The target is a bacterial 5-formyltetrahydrofolate cyclo-ligase.

Target sequence: MTDKLALRARLRAVRDGFARDRAILVADAFRARLREGLVVAGYMPLGSEADPAPLIAAARAAGCRITLPHVTGRSAPMRFLAWDAATPLVAGLYSLLQPQADAPELRPDIVLTPLVGFDRAGHRLGQGAGYYDRVFTQLPDAWRIGIAWSVQQVDACPADPWDVPLHAIATESDWIVP

Starting binder sequence: SRKEELREELAELQEFLEDAKDQKRFLRRFYAKYSRSSSNDAEQRAFLEYLEERMRANKLSIRNLEREIRKVREELEQ

Here is the predicted structure of the unmutated complex.
Amino acid sequence: MTDKLALRARLRAVRDGFARDRAILVADAFRARLREGLVVAGYMPLGSEADPAPLIAAARAAGCRITLPHVTGRSAPMRFLAWDAATPLVAGLYSLLQPQADAPELRPDIVLTPLVGFDRAGHRLGQGAGYYDRVFTQLPDAWRIGIAWSVQQVDACPADPWDVPLHAIATESDWIVP
Amino acid sequence: SRKEELREELAELQEFLEDAKDQKRFLRRFYAKYSRSSSNDAEQRAFLEYLEERMRANKLSIRNLEREIRKVREELEQ
Repeated sequence: MTDKLALRARLRAVRDGFARDRAILVADAFRARLREGLVVAGYMPLGSEADPAPLIAAARAAGCRITLPHVTGRSAPMRFLAWDAATPLVAGLYSLLQPQADAPELRPDIVLTPLVGFDRAGHRLGQGAGYYDRVFTQLPDAWRIGIAWSVQQVDACPADPWDVPLHAIATESDWIVP
Repeated sequence: SRKEELREELAELQEFLEDAKDQKRFLRRFYAKYSRSSSNDAEQRAFLEYLEERMRANKLSIRNLEREIRKVREELEQ
């Protein structure tokens, strides 16, 4: 617990110092799974978080529908609401951008997942609020892809028995399948 | 206390503002880099469109955060 807190702080500092001068790789394995009508959950990066933009763009070009997280409070469940290019995002909690509350809620087939750290076994270290851990419990069939800068890799992430591992991790230089 | 709650809120807002400013720098750099690409396929167009959407949203987010920070600071001075 305190081990996770210290590790998060260290990895956020490492991420903040990373140059972030190349876009996240869109692997052929990712493209091969895309088809018209699939629902992809993206996210709006905060600070130095790795940016899923290239994967979102590939998904849009393939006819996938994009969703973004919508939250109303720290303990409220995260919803995934439809977002298209013509519909403006609105300010939500802490002026963070999200879809309008009345946008259609869609069930993601693919979840692009932010993280602080990861290992090659597919474990991830999140921000600590547990939003994506709960999402993975509710969406057990979704394809879980971590989006990361390469410097966020560690030899082993602390893992609890209830943590759900990622199916793949995309970095600016690699596509990792645990 | 109310003042302690306001100080915690201010610290959170300031962190989000710094995150938004970092995103502003990142988006400007990436847009400039990738707008010079010779590729013009649908995926490239979607990528640049998405970055433009992100840049517009980021500008609004920064303005909203600055406004909220001013409000909290003013309340702390009461």

Every structure and effect described here is a computed prediction, and binding was never measured.

Trial 1. The starting binder is the first reference. What follows from mutating its D to H at position 19, F to G at 26 and F to Y at 47? In helix 1, D19 touches target L46 and G47, and F26 meets target R20, D51 and W149; in helix 2, F47 covers target A53, P54 and A57.

Result: The trio is predicted to diminish binding. Y47 keeps its partners, but H19 loses target L46 and G26 makes no lasting contact. Glycine, which lacks a side chain and loosens helices, is a plausible culprit.

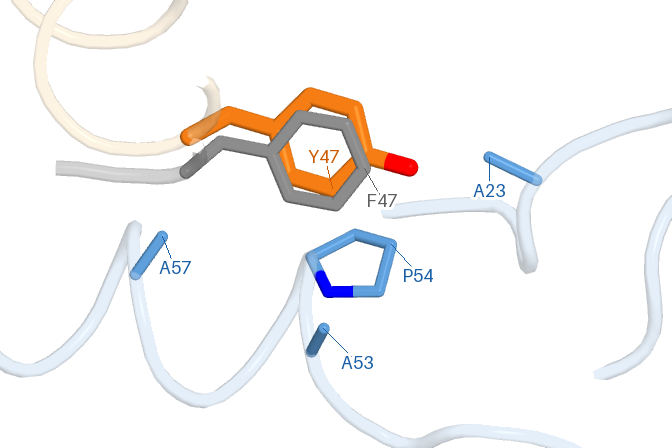
F to Y at position 47 beside target A53, P54 and A57, with the old side chain gray, the new one orange and target residues blue. Throughout, dashed lines are the polar contacts of just the one model drawn; only those that persist from model to model count as bonds in the text.

Trial 2. What about Q to M at position 23, K to R at 33 and L to H at 65? In helix 1, Q23 and K33 hydrogen-bond to the backbone of target G47 and D21, respectively; helix 2's L65 touches target S95.

Result: Predicted binding is sharply diminished, with no reliable placement of the binder. Methionine cannot reproduce glutamine's hydrogen bond, which may contribute.

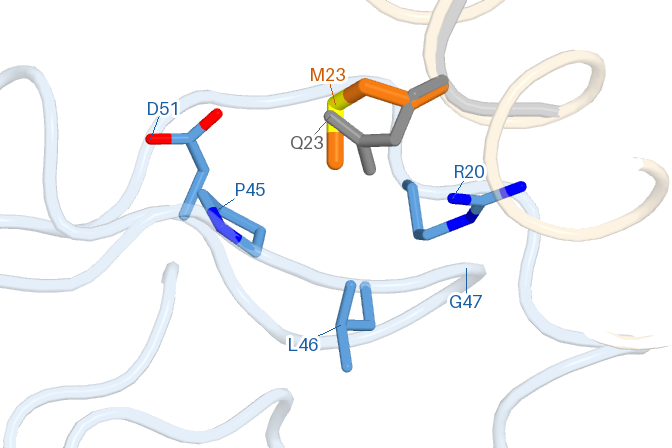
Q to M at position 23, superimposed on the reference pose, near target P45, L46 and G47.

Trial 3. How does the binder respond to E to Q at position 12, D to E at 19 and F to D at 26? E12, in helix 1, hydrogen-bonds to target Y94; D19 and F26 meet the target loops carrying G47 and R20.

Result: No appreciable change is predicted. Q12 touches Y94 without the bond, E19 adds a backbone hydrogen bond to G47, and D26 forms a salt bridge with R20. Charge pairing may offset the missing ring.

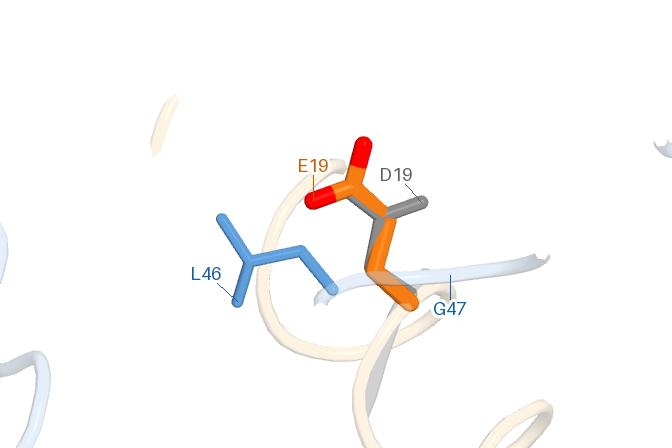
D to E at position 19 beside target L46 and G47.

Trial 4. What if E to Q at position 12 accompanies F to L at 16? Both helix 1 residues contact target Y94, and F16 also reaches target L96.

Result: Modelled binding holds steady. L16 keeps both partners, suggesting that a smaller hydrophobic side chain suffices.

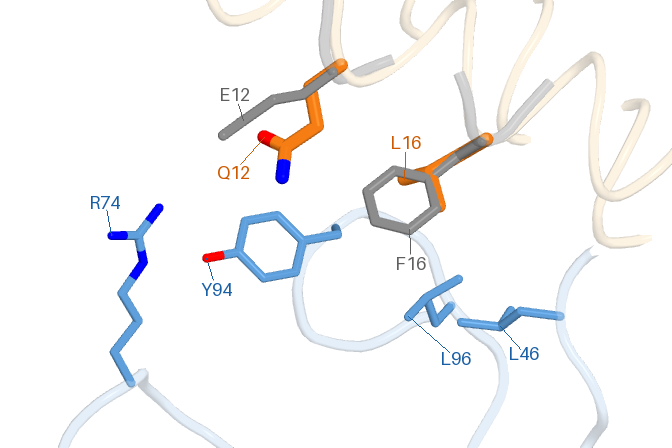
F to L at position 16 and E to Q at 12, near target Y94 and L96.

Trial 5. What comes of Y to F at position 34, Y to R at 50 and S to Q at 61? Y34, in helix 1, hydrogen-bonds to target A23's backbone. In helix 2, Y50 lies against target A53, I56 and W83, while S61 grazes target S95.

Result: Binding is predicted to diminish greatly, and no dependable pose emerges. Removing Y34's hydroxyl or putting charge on Y50's hydrophobic patch could be responsible.

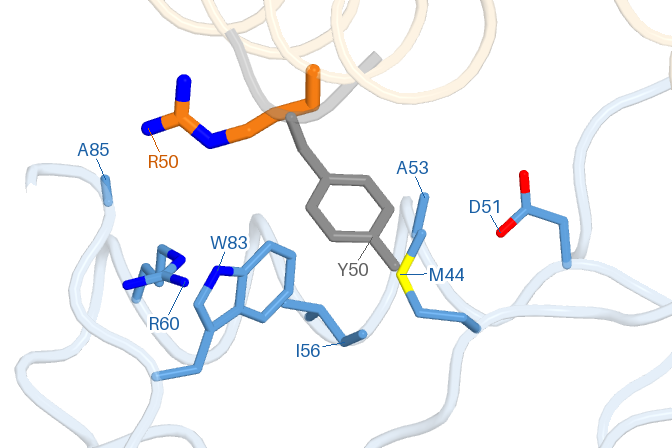
Y to R at position 50 near target A53, I56, R60 and W83.

Trial 6. And E to I at position 12 with S to Q at 61? E12 bonds to target Y94, while S61 only skims target S95.

Result: This pair is predicted to boost binding and becomes the reference. I12 rests against Y94, and the longer Q61 hydrogen-bonds to the backbone of target S95 and L97 while contacting L96 and L97. Reaching that strand probably helps, though neither mutation is tested alone.

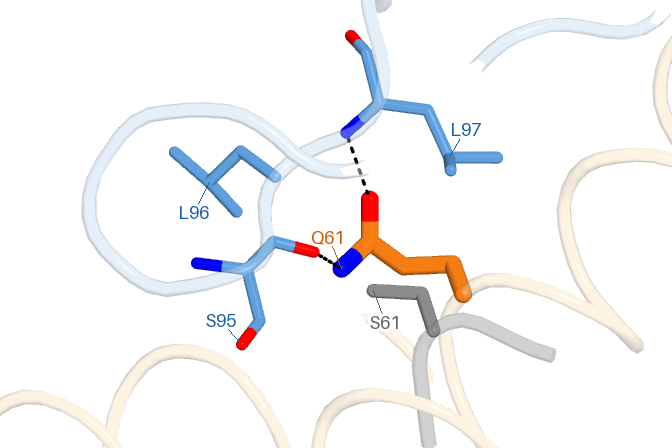
S to Q at position 61 beside target S95, L96 and L97.

Trial 7. What happens with F to Y at position 16, D to E at 19 and F to Y at 26? The old residues touch target Y94 and L96, L46 and G47, and R20, D51 and W149, respectively.

Result: The prediction stays about level. Y16 adds target L46 and Y26 hydrogen-bonds to D51, but these conservative mutations apparently gain little.

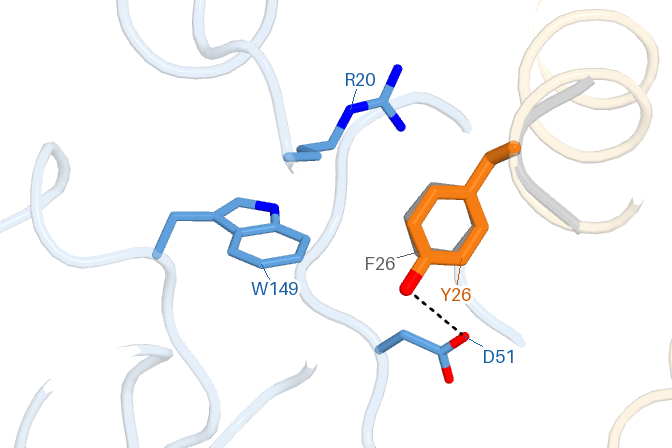
F to Y at position 26 among target R20, D51 and W149.

Trial 8. How do R to Y at position 29, E to Q at 43 and A to M at 57 fare? Helix 1's R29 bonds to target R20's backbone and pairs with D21. In helix 2, E43 pairs with target R31, and A57 brushes target M44, L89 and L97.

Result: Binding is predicted to be essentially unchanged. Y29 leans on target D21, Q43 hydrogen-bonds to R31, and M57 reaches M44, W83 and L89. These contacts may compensate for the lost salt bridges.

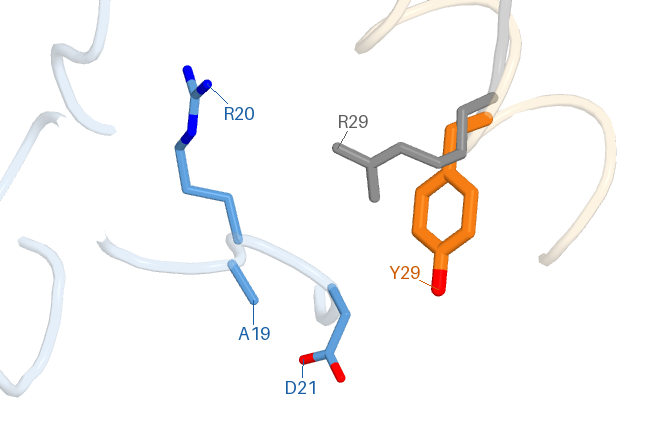
R to Y at position 29 near target A19, R20 and D21.

Trial 9. What of F to Y at position 30, L to K at 51 and R to D at 54? Helix 1's F30 spans target D21, R22 and A23. In helix 2, L51 grazes target A53, and R54 touches target M44 and P45 and pairs with D51.

Result: Together they are predicted to diminish binding severely. Y30 retains only target A23, and although K51 pairs with target D51, D54 now confronts that aspartate with a like charge, a likely cost.

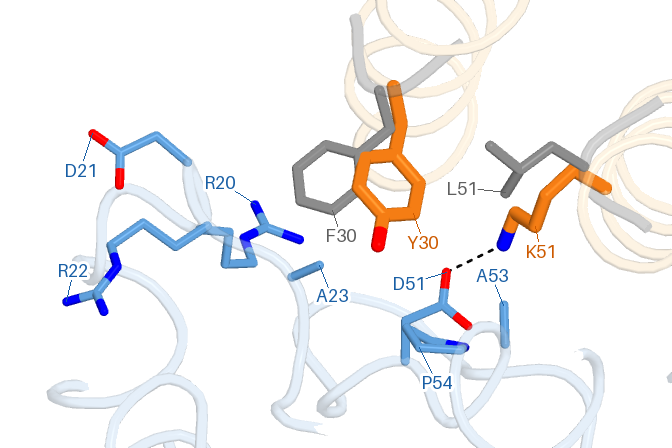
F to Y at position 30 and L to K at 51, near target R22, A23, D51 and A53.

Trial 10. What do F to K at position 26, R to Y at 29 and F to Y at 30 do? All three old residues contact the target loop running from R20 to A23.

Result: Here the model predicts diminished binding. Y29 touches target D21 and Y30 bonds to the loop's backbone, but K26 brings positive charge beside target R20, whose salt bridge with binder D22 disappears. Repulsion may outweigh the new bonds.

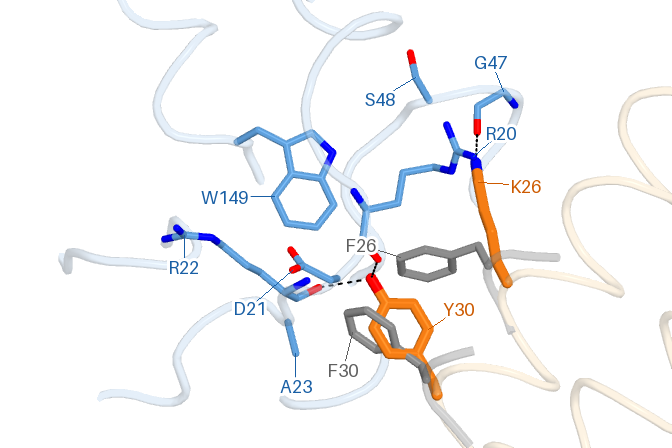
F to Y at position 30 and F to K at 26, near target R20, R22 and G47.

Trial 11. What if F to Y at position 16 joins F to L at 26? F16 touches target Y94 and L96; F26 touches target R20, D51 and W149.

Result: Little changes in predicted binding. Y16 keeps its partners while L26 merely brushes target R20, so a ring at 26 seems dispensable.

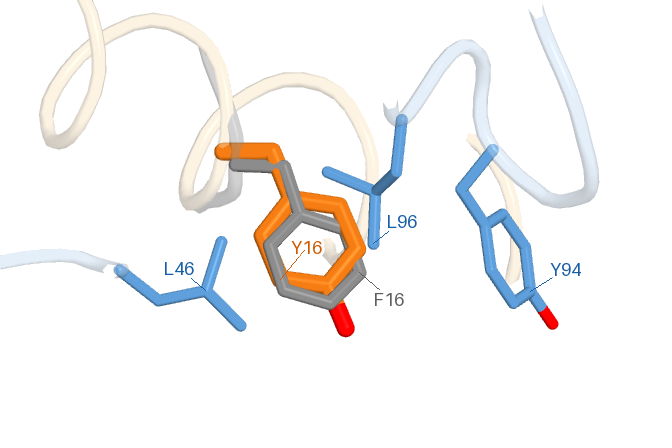
F to Y at position 16 near target L46, Y94 and L96.

Trial 12. How about L to F at position 13 and Q to I at 61? Helix 1's L13 contacts target Y94, and Q61 bonds to the backbone of target S95 and L97.

Result: The pair is predicted to diminish binding. F13 still meets Y94, but I61 only touches L97, pointing to the lost hydrogen bonds as the probable cause.

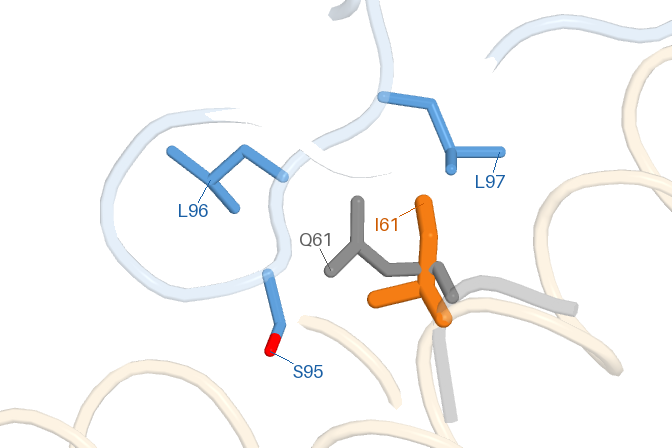
Q to I at position 61 beside target S95, L96 and L97.

Trial 13. What follows from E to R at position 43 and L to N at 51? E43 pairs with target R31 and touches A58; L51 lightly contacts target A53.

Result: Expected binding is greatly diminished, leaving the pose uncertain. R43 may repel target R31, though losing a helix-favoring leucine could also matter.

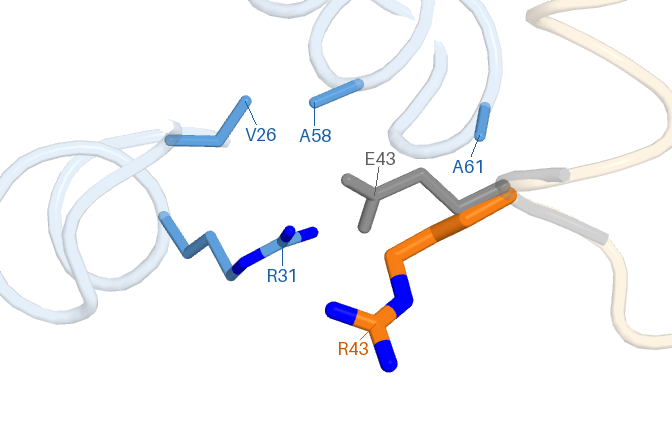
E to R at position 43 near target R31 and A58.

Trial 14. What about D to V at position 22, E to L at 43 and L to T at 60? Helix 1's D22 and helix 2's E43 pair with target R20 and R31, respectively; L60, also in helix 2, touches target L97.

Result: The predicted effect is negligible. V22, L43 and T60 contact target G47, A58 and L97, respectively. Neither salt bridge appears essential.

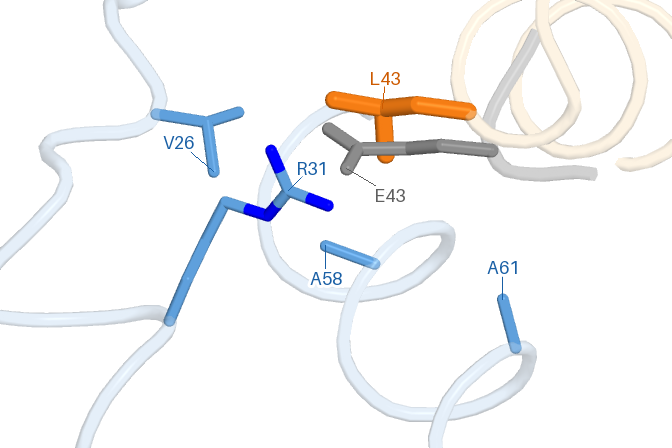
E to L at position 43 near target R31 and A58.

Trial 15. How do D to Q at position 22, F to V at 47 and Q to L at 61 play out? D22 pairs with target R20, F47 covers target A53, P54 and A57, and Q61 bonds to the target strand.

Result: These mutations are predicted to diminish binding steeply. Q22 bonds to target S48's backbone, but V47 reaches only target A57 and L61 makes no hydrogen bonds. Both losses probably contribute.

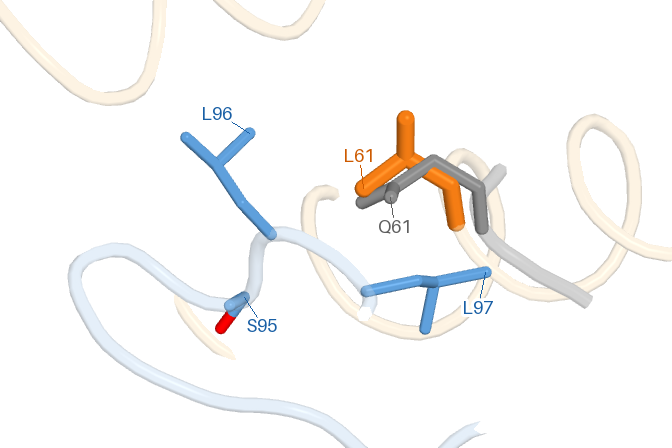
Q to L at position 61 beside target S95, L96 and L97.

Trial 16. What results from F to M at position 30, E to L at 43 and A to V at 57? F30 spans target D21 to A23, E43 pairs with target R31, and binder A57 skims target M44, L89 and L97.

Result: The combination is predicted to boost binding and becomes the reference. M30 keeps its loop contacts, L43 meets target R31 and A58, and V57 settles against target L89. Closer nonpolar packing may explain the gain, but no single mutation can be credited.

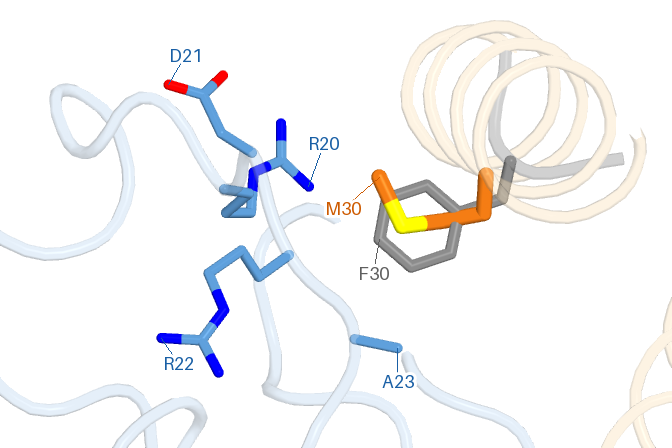
F to M at position 30 beside target D21, R22 and A23.

The best design carries the mutations from trials 6 and 16. It has a confidently modelled interface and is predicted to bind far better than the starting binder.

Final binder sequence: SRKEELREELAILQEFLEDAKDQKRFLRRMYAKYSRSSSNDALQRAFLEYLEERMRVNKLQIRNLEREIRKVREELEQ

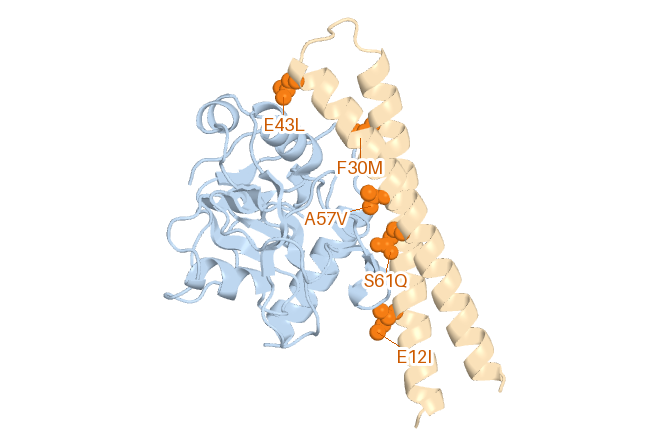
The final complex, with the target pale blue, the binder pale orange and side chains that differ from the start as orange spheres.

For this target, the predictions favor hydrophobic binder residues at 12, 13 and 16 around target Y94, and glutamine at 61 to hydrogen-bond to the target strand at S95 and L97. They favor keeping aromatic F47 and Y50 over the target helix around A53, and positive R54 opposite target D51. Nonpolar M30, L43 and V57 work well as a group, while Q23 and Y34 supply hydrogen bonds to the target backbone that seem worth preserving. Positions 16, 19 and 26 allow some variety.

The predictions disfavor like charges facing target R20, R31 or D51, glycine at 26, a small side chain at 47, charge at 50 and nonpolar replacements for Q61. Since every trial combines mutations, each of these preferences remains an inference.